# Tuning a nanobody against a Ferrimonas DUF4826 protein

The target was a DUF4826 domain-containing protein from Ferrimonas, possibly just one domain of it. The binding site was mostly helical, with loops contributing to a mix of hydrophobic, polar and charged surface.

Target sequence: MTEQANVEQQQAAWVREQFQKANKFMAEKGILPGKVIMKESRHLAPMIAIWKIEENGPRKRRYWVLSGDLPTDMVAESAAPNARELVRHFSLSWQMKAENLLQSQDPTQQQMARLLINRAEGLGQMHRDDRIWGDMPMVS

Starting nanobody: QVQLVESGGALVQPGGSLRLSCAASGFLSSFLLIRWYRQAPGKEREWVAGMVVLTGTTSYEDSVKGRFTISRDDARNTVYLQMNSLKPEDTAVYYCNVYLDGDYWGQGTQVTVSS

Folding the sequences together gives this model.
């Protein structure tokens, strides 16, 4: 296999792994995962996967799920209008959570706070980088 | 529903070893923190050990460093505390804690170290 084919295979496997992780996270929150809104989902292997997933239930509510080299998290569809703004949402949310965790004398909470700060800064940089979000979808 | 169930507490002689388990049902693959606390008779509950799940970074209270090891089994959704070289002052009720969107606690398991 060529080096490029190996990279593509690894990225596809990583994306599949993130999809399984997102579904498991929803299920453990008591939300039965249904269909993925692929048009609004975004993946940047191996760092971040953003899924818009509709629940399999009578309300058919939709959720954003974020996973990757960062804590898995989920919010209602209304928290952001698209994947780019979702990244900004979690960047801000995690900065606030980190501030609260830094109040603790528990060393593990302080370590988590430092992790959240680092990952939130990365998300903020991604949000501001137009090259990542150059999304002008082709309309046929 | 998330539920934590601890087991493995026992009576053990000084110098002995014991392995505590904490089984999580409804368990999320993305726990943020896993921790063990203990409460000795007449004392406040104290933090013993913790792990940041994403990075695997562990931390321990000074009196247990080198003797206790926190770990988890990803496949079984189980948190462990391996306790070696046990001393009478390790006698306590041991509590499992996980942090996700808040703190979740187990019921506790009694560890008694006595001759």
């Amino acid at each position: 296999m060529t080096e490029q084919a190996n990279v593509e295979q690894q990225q596809a496997a990583w994306v599949r792994e993130q999809f399984q992780k997102a579904n498991k996270f929803m299920a453990e929150k008591g939300i039965l995962p249904g269909k993925v809104i692929m048009k609004e989902s975004r993946h940047l292997a191996p760092m971040i996967a953003i899924w818009k997933i509709e629940e399999n239930g009578p309300r058919k509510r939709r959720y954003w799920v974020l996973s990757g080299d960062l804590p898995t998290d989920m919010v209602a569809e209304s928290a952001a209008p698209n994947a780019r703004e979702l990244v900004r949402h979690f960047s801000l949310s995690w900065q606030m959570k980190a501030e609260n965790l830094l109040q603790s004398q528990d060393p593990t909470q302080q370590q988590m706070a430092r992790l959240l700060i680092n990952r939130a800064e990365g998300l903020g940089q991604m949000h501001r980088d137009d090259r990542i979000w150059g999304d002008m979808p082709m309309v046929s | 529903q998330v539920q934590l169930v601890e087991s493995g507490g026992a009576l053990v002689q000084p110098g002995g070893s014991l392995r505590l388990s904490c089984a999580a049902s409804g368990f999320l693959s993305s726990f943020l923190l896993i921790r063990w606390y203990r409460q000795a008779p007449g004392k406040e509950r104290e933090w013993v050990a913790g792990m940041v799940v994403l990075t695997g970074t562990t931390s321990y209270e000074d009196s247990v460093k080198g003797r206790f090891t926190i770990s988890r089994d990803d496949a079984r959704n189980t948190v462990y505390l391996q306790m070696n070289s046990l001393k009478p002052e390790d006698t306590a009720v041991y509590y499992c804690n996980v942090y996700l969107d808040g703190d979740y606690w187990g019921q506790g398991t009694q560890v008694t170290v006595s001759s």

All complex structures here were predicted, and effects on binding were inferred from their computed interface scores rather than measured. Numbering runs sequentially along each chain, without an antibody scheme.

At the start, the nanobody's Leu32, Leu33, Val52, Leu54 and Thr55 covered a hydrophobic patch formed by target Leu70, Pro71, Met112 and Leu115. Around it, binder Arg35 and Tyr37 engaged target Asp106, while CDR1 and CDR3 reached target Glu28 and Lys29, respectively. Each round made substitutions in the template, meaning the best design up to that point.

## CDR3 at the charged edge

Round 1 tried D101Y, replacing a CDR3 aspartate that formed a salt bridge with target Lys29. Predicted affinity decreased, and the template stayed as it was. The variant could not be placed reliably on the target. Tyrosine carries no negative charge, so losing the ion pair was the likely cost.

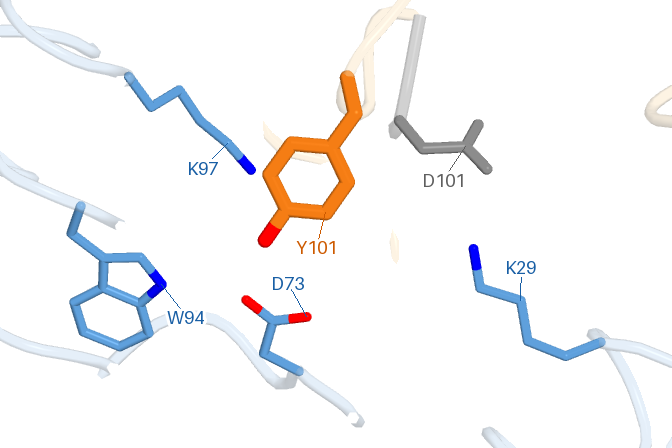
D101Y laid onto the earlier pose, with the old side chain gray, the new one orange, and target Lys29, Asp73, Trp94 and Lys97 blue. Each close-up shows one of several predicted models, with close polar atoms joined by dashes; only those that persist from model to model count as bonds in the text.

## CDR2 and the hydrophobic patch

Round 2 made L54F/T57D. Binder Leu54 had rested against target Leu70 and Leu115, while Thr57 only grazed target Gln111. The pair scored far above the template and replaced it. Phe54 kept both of the leucine's contacts and added target Asp69 and Pro71, whereas Asp57 stayed peripheral. The broad ring probably covered the patch more fully, although neither substitution was tested alone.

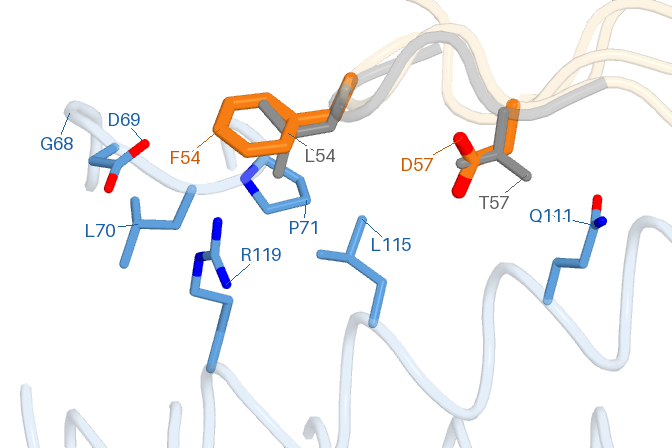
L54F/T57D with target Gly68 to Pro71, Gln111, Leu115 and Arg119.

In round 3, R35M/F54I changed that phenylalanine along with the CDR1 arginine, which contacted target Thr108 and formed a salt bridge with Asp106. By the model, this variant was far less likely to bind, and it had no dependable pose. Methionine cannot form the salt bridge, and isoleucine offers less surface than phenylalanine. Either loss could have been responsible.

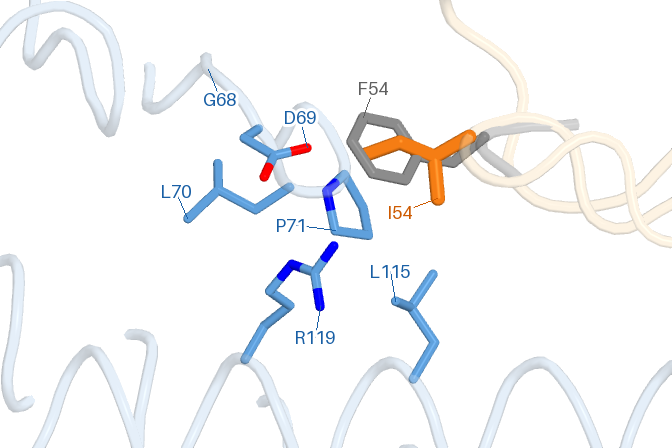
F54I beside target Asp69, Leu70, Pro71 and Leu115.

Round 4 tested T55L at a binder threonine lying against target Leu115. Predicted affinity fell sharply. The new leucine still touched Leu115, so the contacts did not explain the drop. A more hydrophobic side chain is not automatically a better fit for a hydrophobic neighbour.

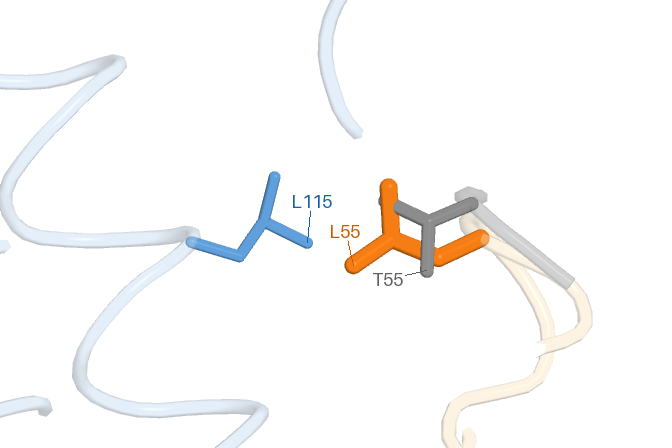
T55L next to target Leu115.

Round 5 made F54K, exchanging the ring that spanned target Asp69, Leu70, Pro71 and Leu115. The design scored far below the template, and its placement was uncertain. Lysine might in principle pair with Asp69, but burying a charge among leucines and a proline is costly. This single substitution suggested that the spot favored nonpolar packing.

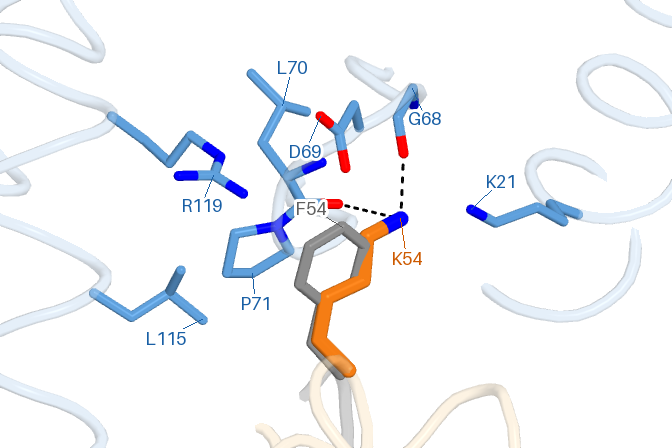
F54K among target residues including Asp69, Leu70, Pro71, Leu115 and Arg119.

## The rim of the interface

Round 6 combined S30P/S59T. Binder Ser30 had touched target Glu28, and Ser59 had hydrogen-bonded to target Gln111. Binding became much less likely in the model, which gave no trustworthy complex. Proline may have distorted the CDR1 backbone, or threonine's extra methyl may have crowded the Gln111 contact.

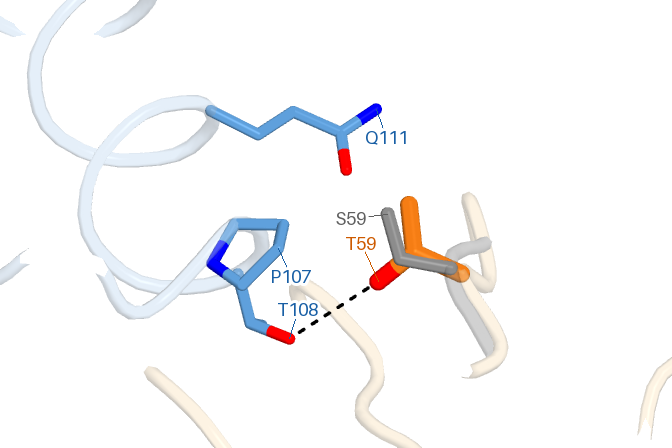
S59T with target Pro107, Thr108 and Gln111.

Round 7 changed the same serine beside target Glu28 on its own, with S30A. Predicted affinity was essentially unchanged, so the template kept serine. Ala30 touched target Phe25 as well as Glu28, and binder Leu100 settled against target Lys29. The serine hydroxyl appeared dispensable, and the extra contacts brought no clear benefit.

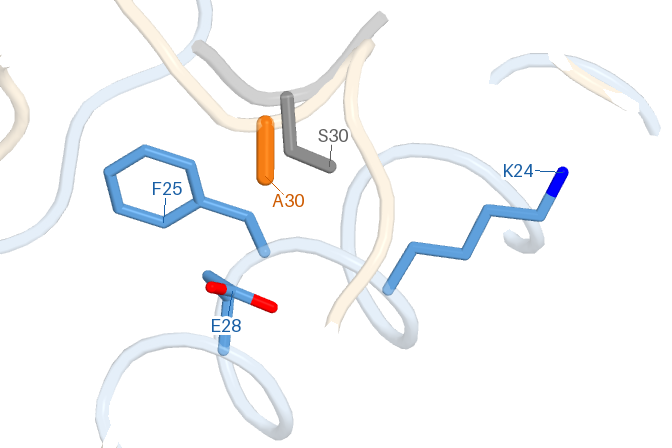
S30A near target Lys24, Phe25 and Glu28.

T55A/Y99L followed in round 8. Binder Thr55 sat against target Leu115, while Tyr99 in CDR3 had no consistent partner. The variant scored well below the template, a large drop, and lacked a reliable pose. Alanine may have given up packing against Leu115, but the tyrosine could also have been supporting the shape of CDR3.

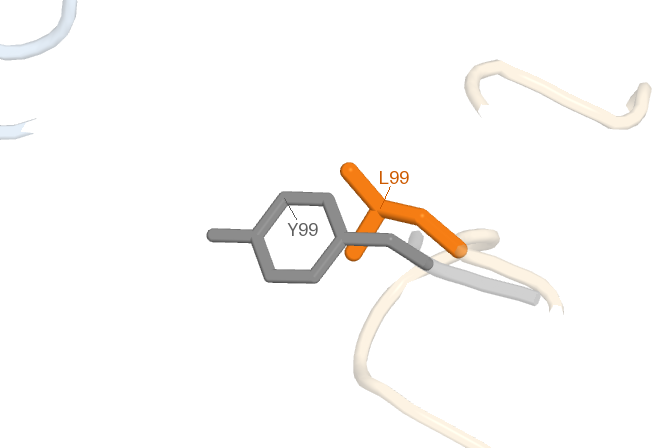
Y99L laid onto the earlier pose, with no target residue close enough to draw.

Round 9 introduced L33H/L100M. Binder Leu33 lay across target Thr108, Gln109 and Met112, and Leu100 only brushed target Lys29. Predicted affinity decreased steeply, with no convincing arrangement of the two chains. A polar histidine may have suited the surface around Met112 poorly, though its effect could not be separated from the methionine's.

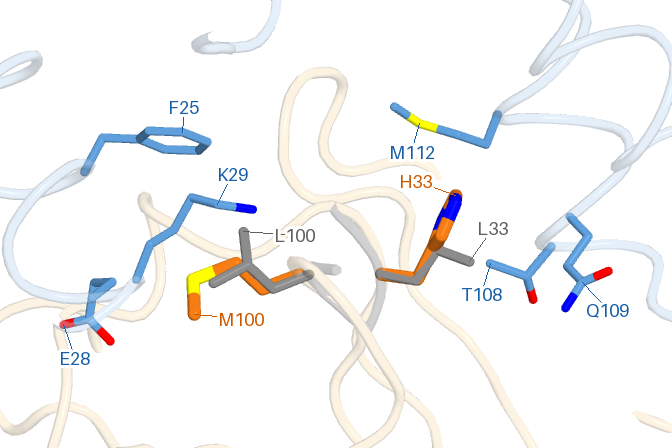
L33H/L100M laid onto the earlier pose, with target Phe25, Glu28, Lys29, Thr108, Gln109 and Met112.

Round 10 made L100D alone, at the leucine that skimmed target Lys29. This design was more likely to bind, by the model, and became the template. Asp100 formed a salt bridge with Lys29 and a backbone hydrogen bond with target Lys97. Binder Ser30 also gained packing and a backbone hydrogen bond with Lys29, and binder Leu32 reached Lys97, while Arg35 lost its contact with target Thr108. The gain plausibly came from turning a marginal hydrophobic contact into a complementary charge pair.

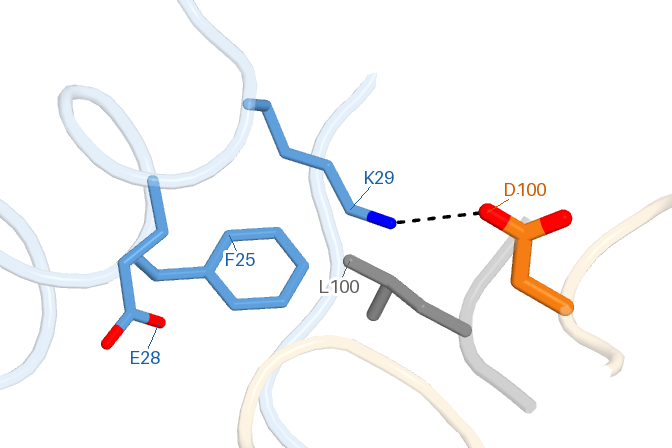
L100D with target Phe25, Glu28 and Lys29.

## Facing target Thr108 and Gln109

Round 11 tried L33I/G50T. Binder Leu33 contacted target Thr108, Gln109 and Met112, and Gly50 lay just within reach of Thr108. The result scored far below the template. The nanobody shifted, putting Ile33 against target Leu101 and Thr50 against Gln109. Binder Ser29 traded its hydrogen bond to target Glu28 for one to Asp73, binder Phe27 left Glu28, and Ser30 lost its backbone bond to target Lys29. The two β-branched side chains, singly or together, probably did not fit the original arrangement.

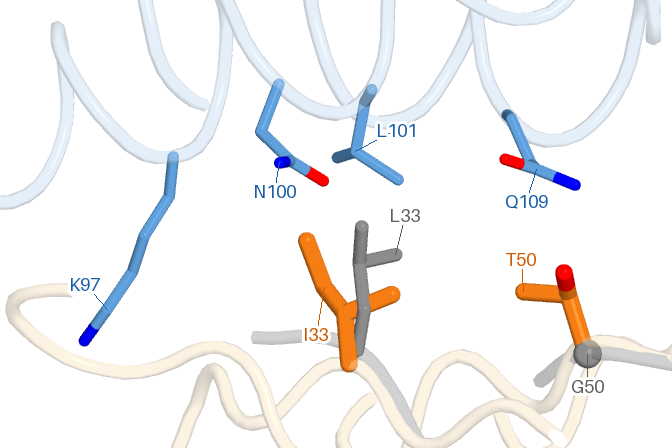
L33I/G50T with the old binder laid onto the new pose, near target Lys97, Asn100, Leu101 and Gln109.

Round 12 isolated the glycine near target Thr108 with G50D. Predicted affinity dropped heavily, and the model found no well-defined pose. Repulsion from target Asp106 was one possible cause, and simple crowding was another.

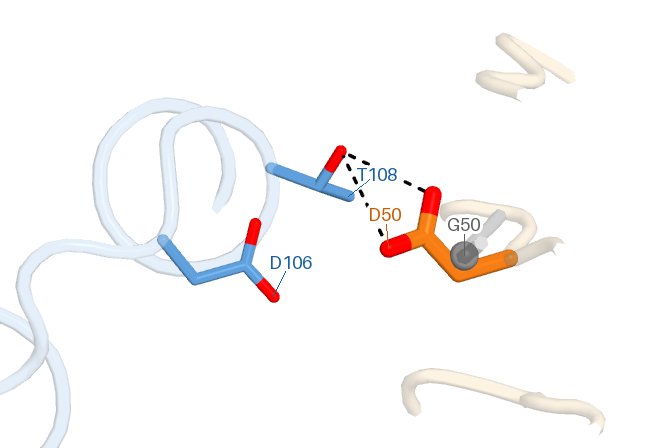
G50D beside target Asp106 and Thr108.

In round 13, G50A added a methyl group at that same position next to target Thr108. The model again judged binding far less likely and could not place the nanobody reliably. Charge therefore could not explain all the losses at position 50. More likely, there was no room for a side chain, or the backbone needed glycine's flexibility.

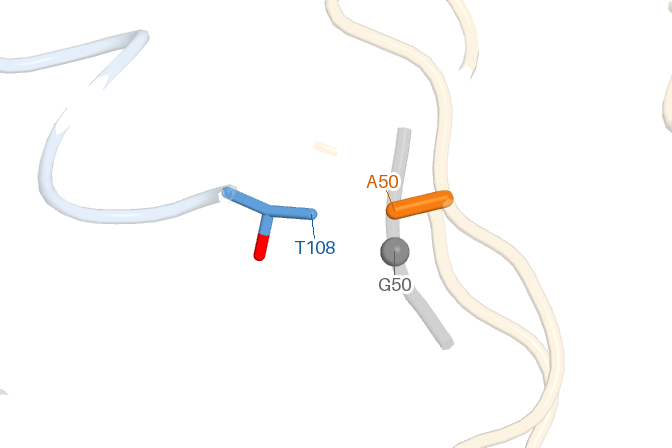
G50A beside target Thr108.

## CDR1 and CDR2 across the site

Round 14 made S29G/L33Y/D57A. Binder Ser29 had hydrogen-bonded to target Glu28, Leu33 had covered target Thr108, Gln109 and Met112, and Asp57 had made glancing contact with target Gln111. Predicted affinity increased, and all three substitutions entered the template.

Tyr33 kept the leucine's contacts and added a hydrogen bond to Gln109, while Gly29 and Ala57 only skimmed Glu28 and Gln111. Binder Arg35 regained Thr108, but Ser30 lost its contacts with target Lys29, and Leu32 left target Lys97. Tyrosine's combination of a packing surface and a polar tip was a plausible explanation, though no variant isolated it.

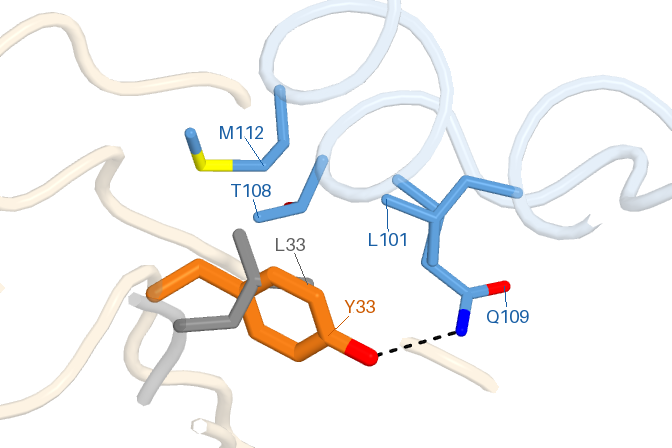
L33Y with target Leu101, Thr108, Gln109 and Met112.

Round 15 tested F27L/S30N/F54Y. Binder Phe27 had leaned on target Glu28, Ser30 on target Phe25, and Phe54 on target Asp69, Leu70, Pro71 and Leu115. The variant scored far below the template and gave no credible pose. Burying a hydroxyl at position 54 may have been unfavorable, but either CDR1 substitution could also have contributed.

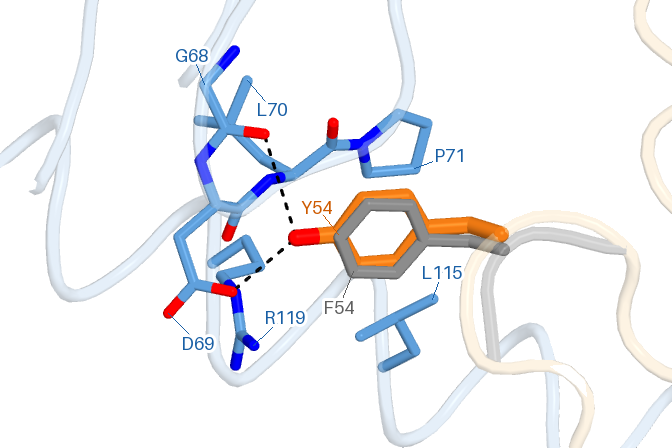
F54Y with target Gly68 to Pro71, Leu115 and Arg119.

## The whole interface

The best design came from round 14. It carried S29G/L33Y/L54F/T57A/L100D relative to the starting nanobody, scored far above it, and had a confidently predicted interface.

Final sequence: QVQLVESGGALVQPGGSLRLSCAASGFLGSFLYIRWYRQAPGKEREWVAGMVVFTGATSYEDSVKGRFTISRDDARNTVYLQMNSLKPEDTAVYYCNVYDDGDYWGQGTQVTVSS

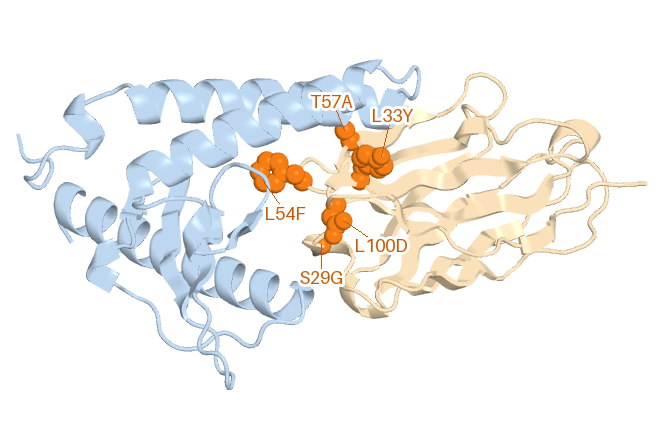
The final complex, with the target pale blue, the binder pale orange, and side chains that differ from the start as orange spheres.

The predictions favored a nonpolar centre, with binder Phe54 spanning target Leu70, Pro71 and Leu115, supported by binder Leu32, Val52 and Thr55. At position 33, the best design had a tyrosine that both covered target Met112 and hydrogen-bonded to Gln109.

Around that centre, they favored complementary charges. Binder Arg35, helped by Tyr37 and Trp47, held target Asp106. Two CDR3 aspartates met the target's lysines, with Asp100 paired to Lys29 and Asp101, in the final complex, to Lys97.

The clearest things to avoid, by the model, were adding a side chain at binder Gly50, putting lysine at 54 or leucine at 55, and trading the acid at 101 for tyrosine. Binder positions 29 and 57 looked more forgiving, and position 30 accepted alanine.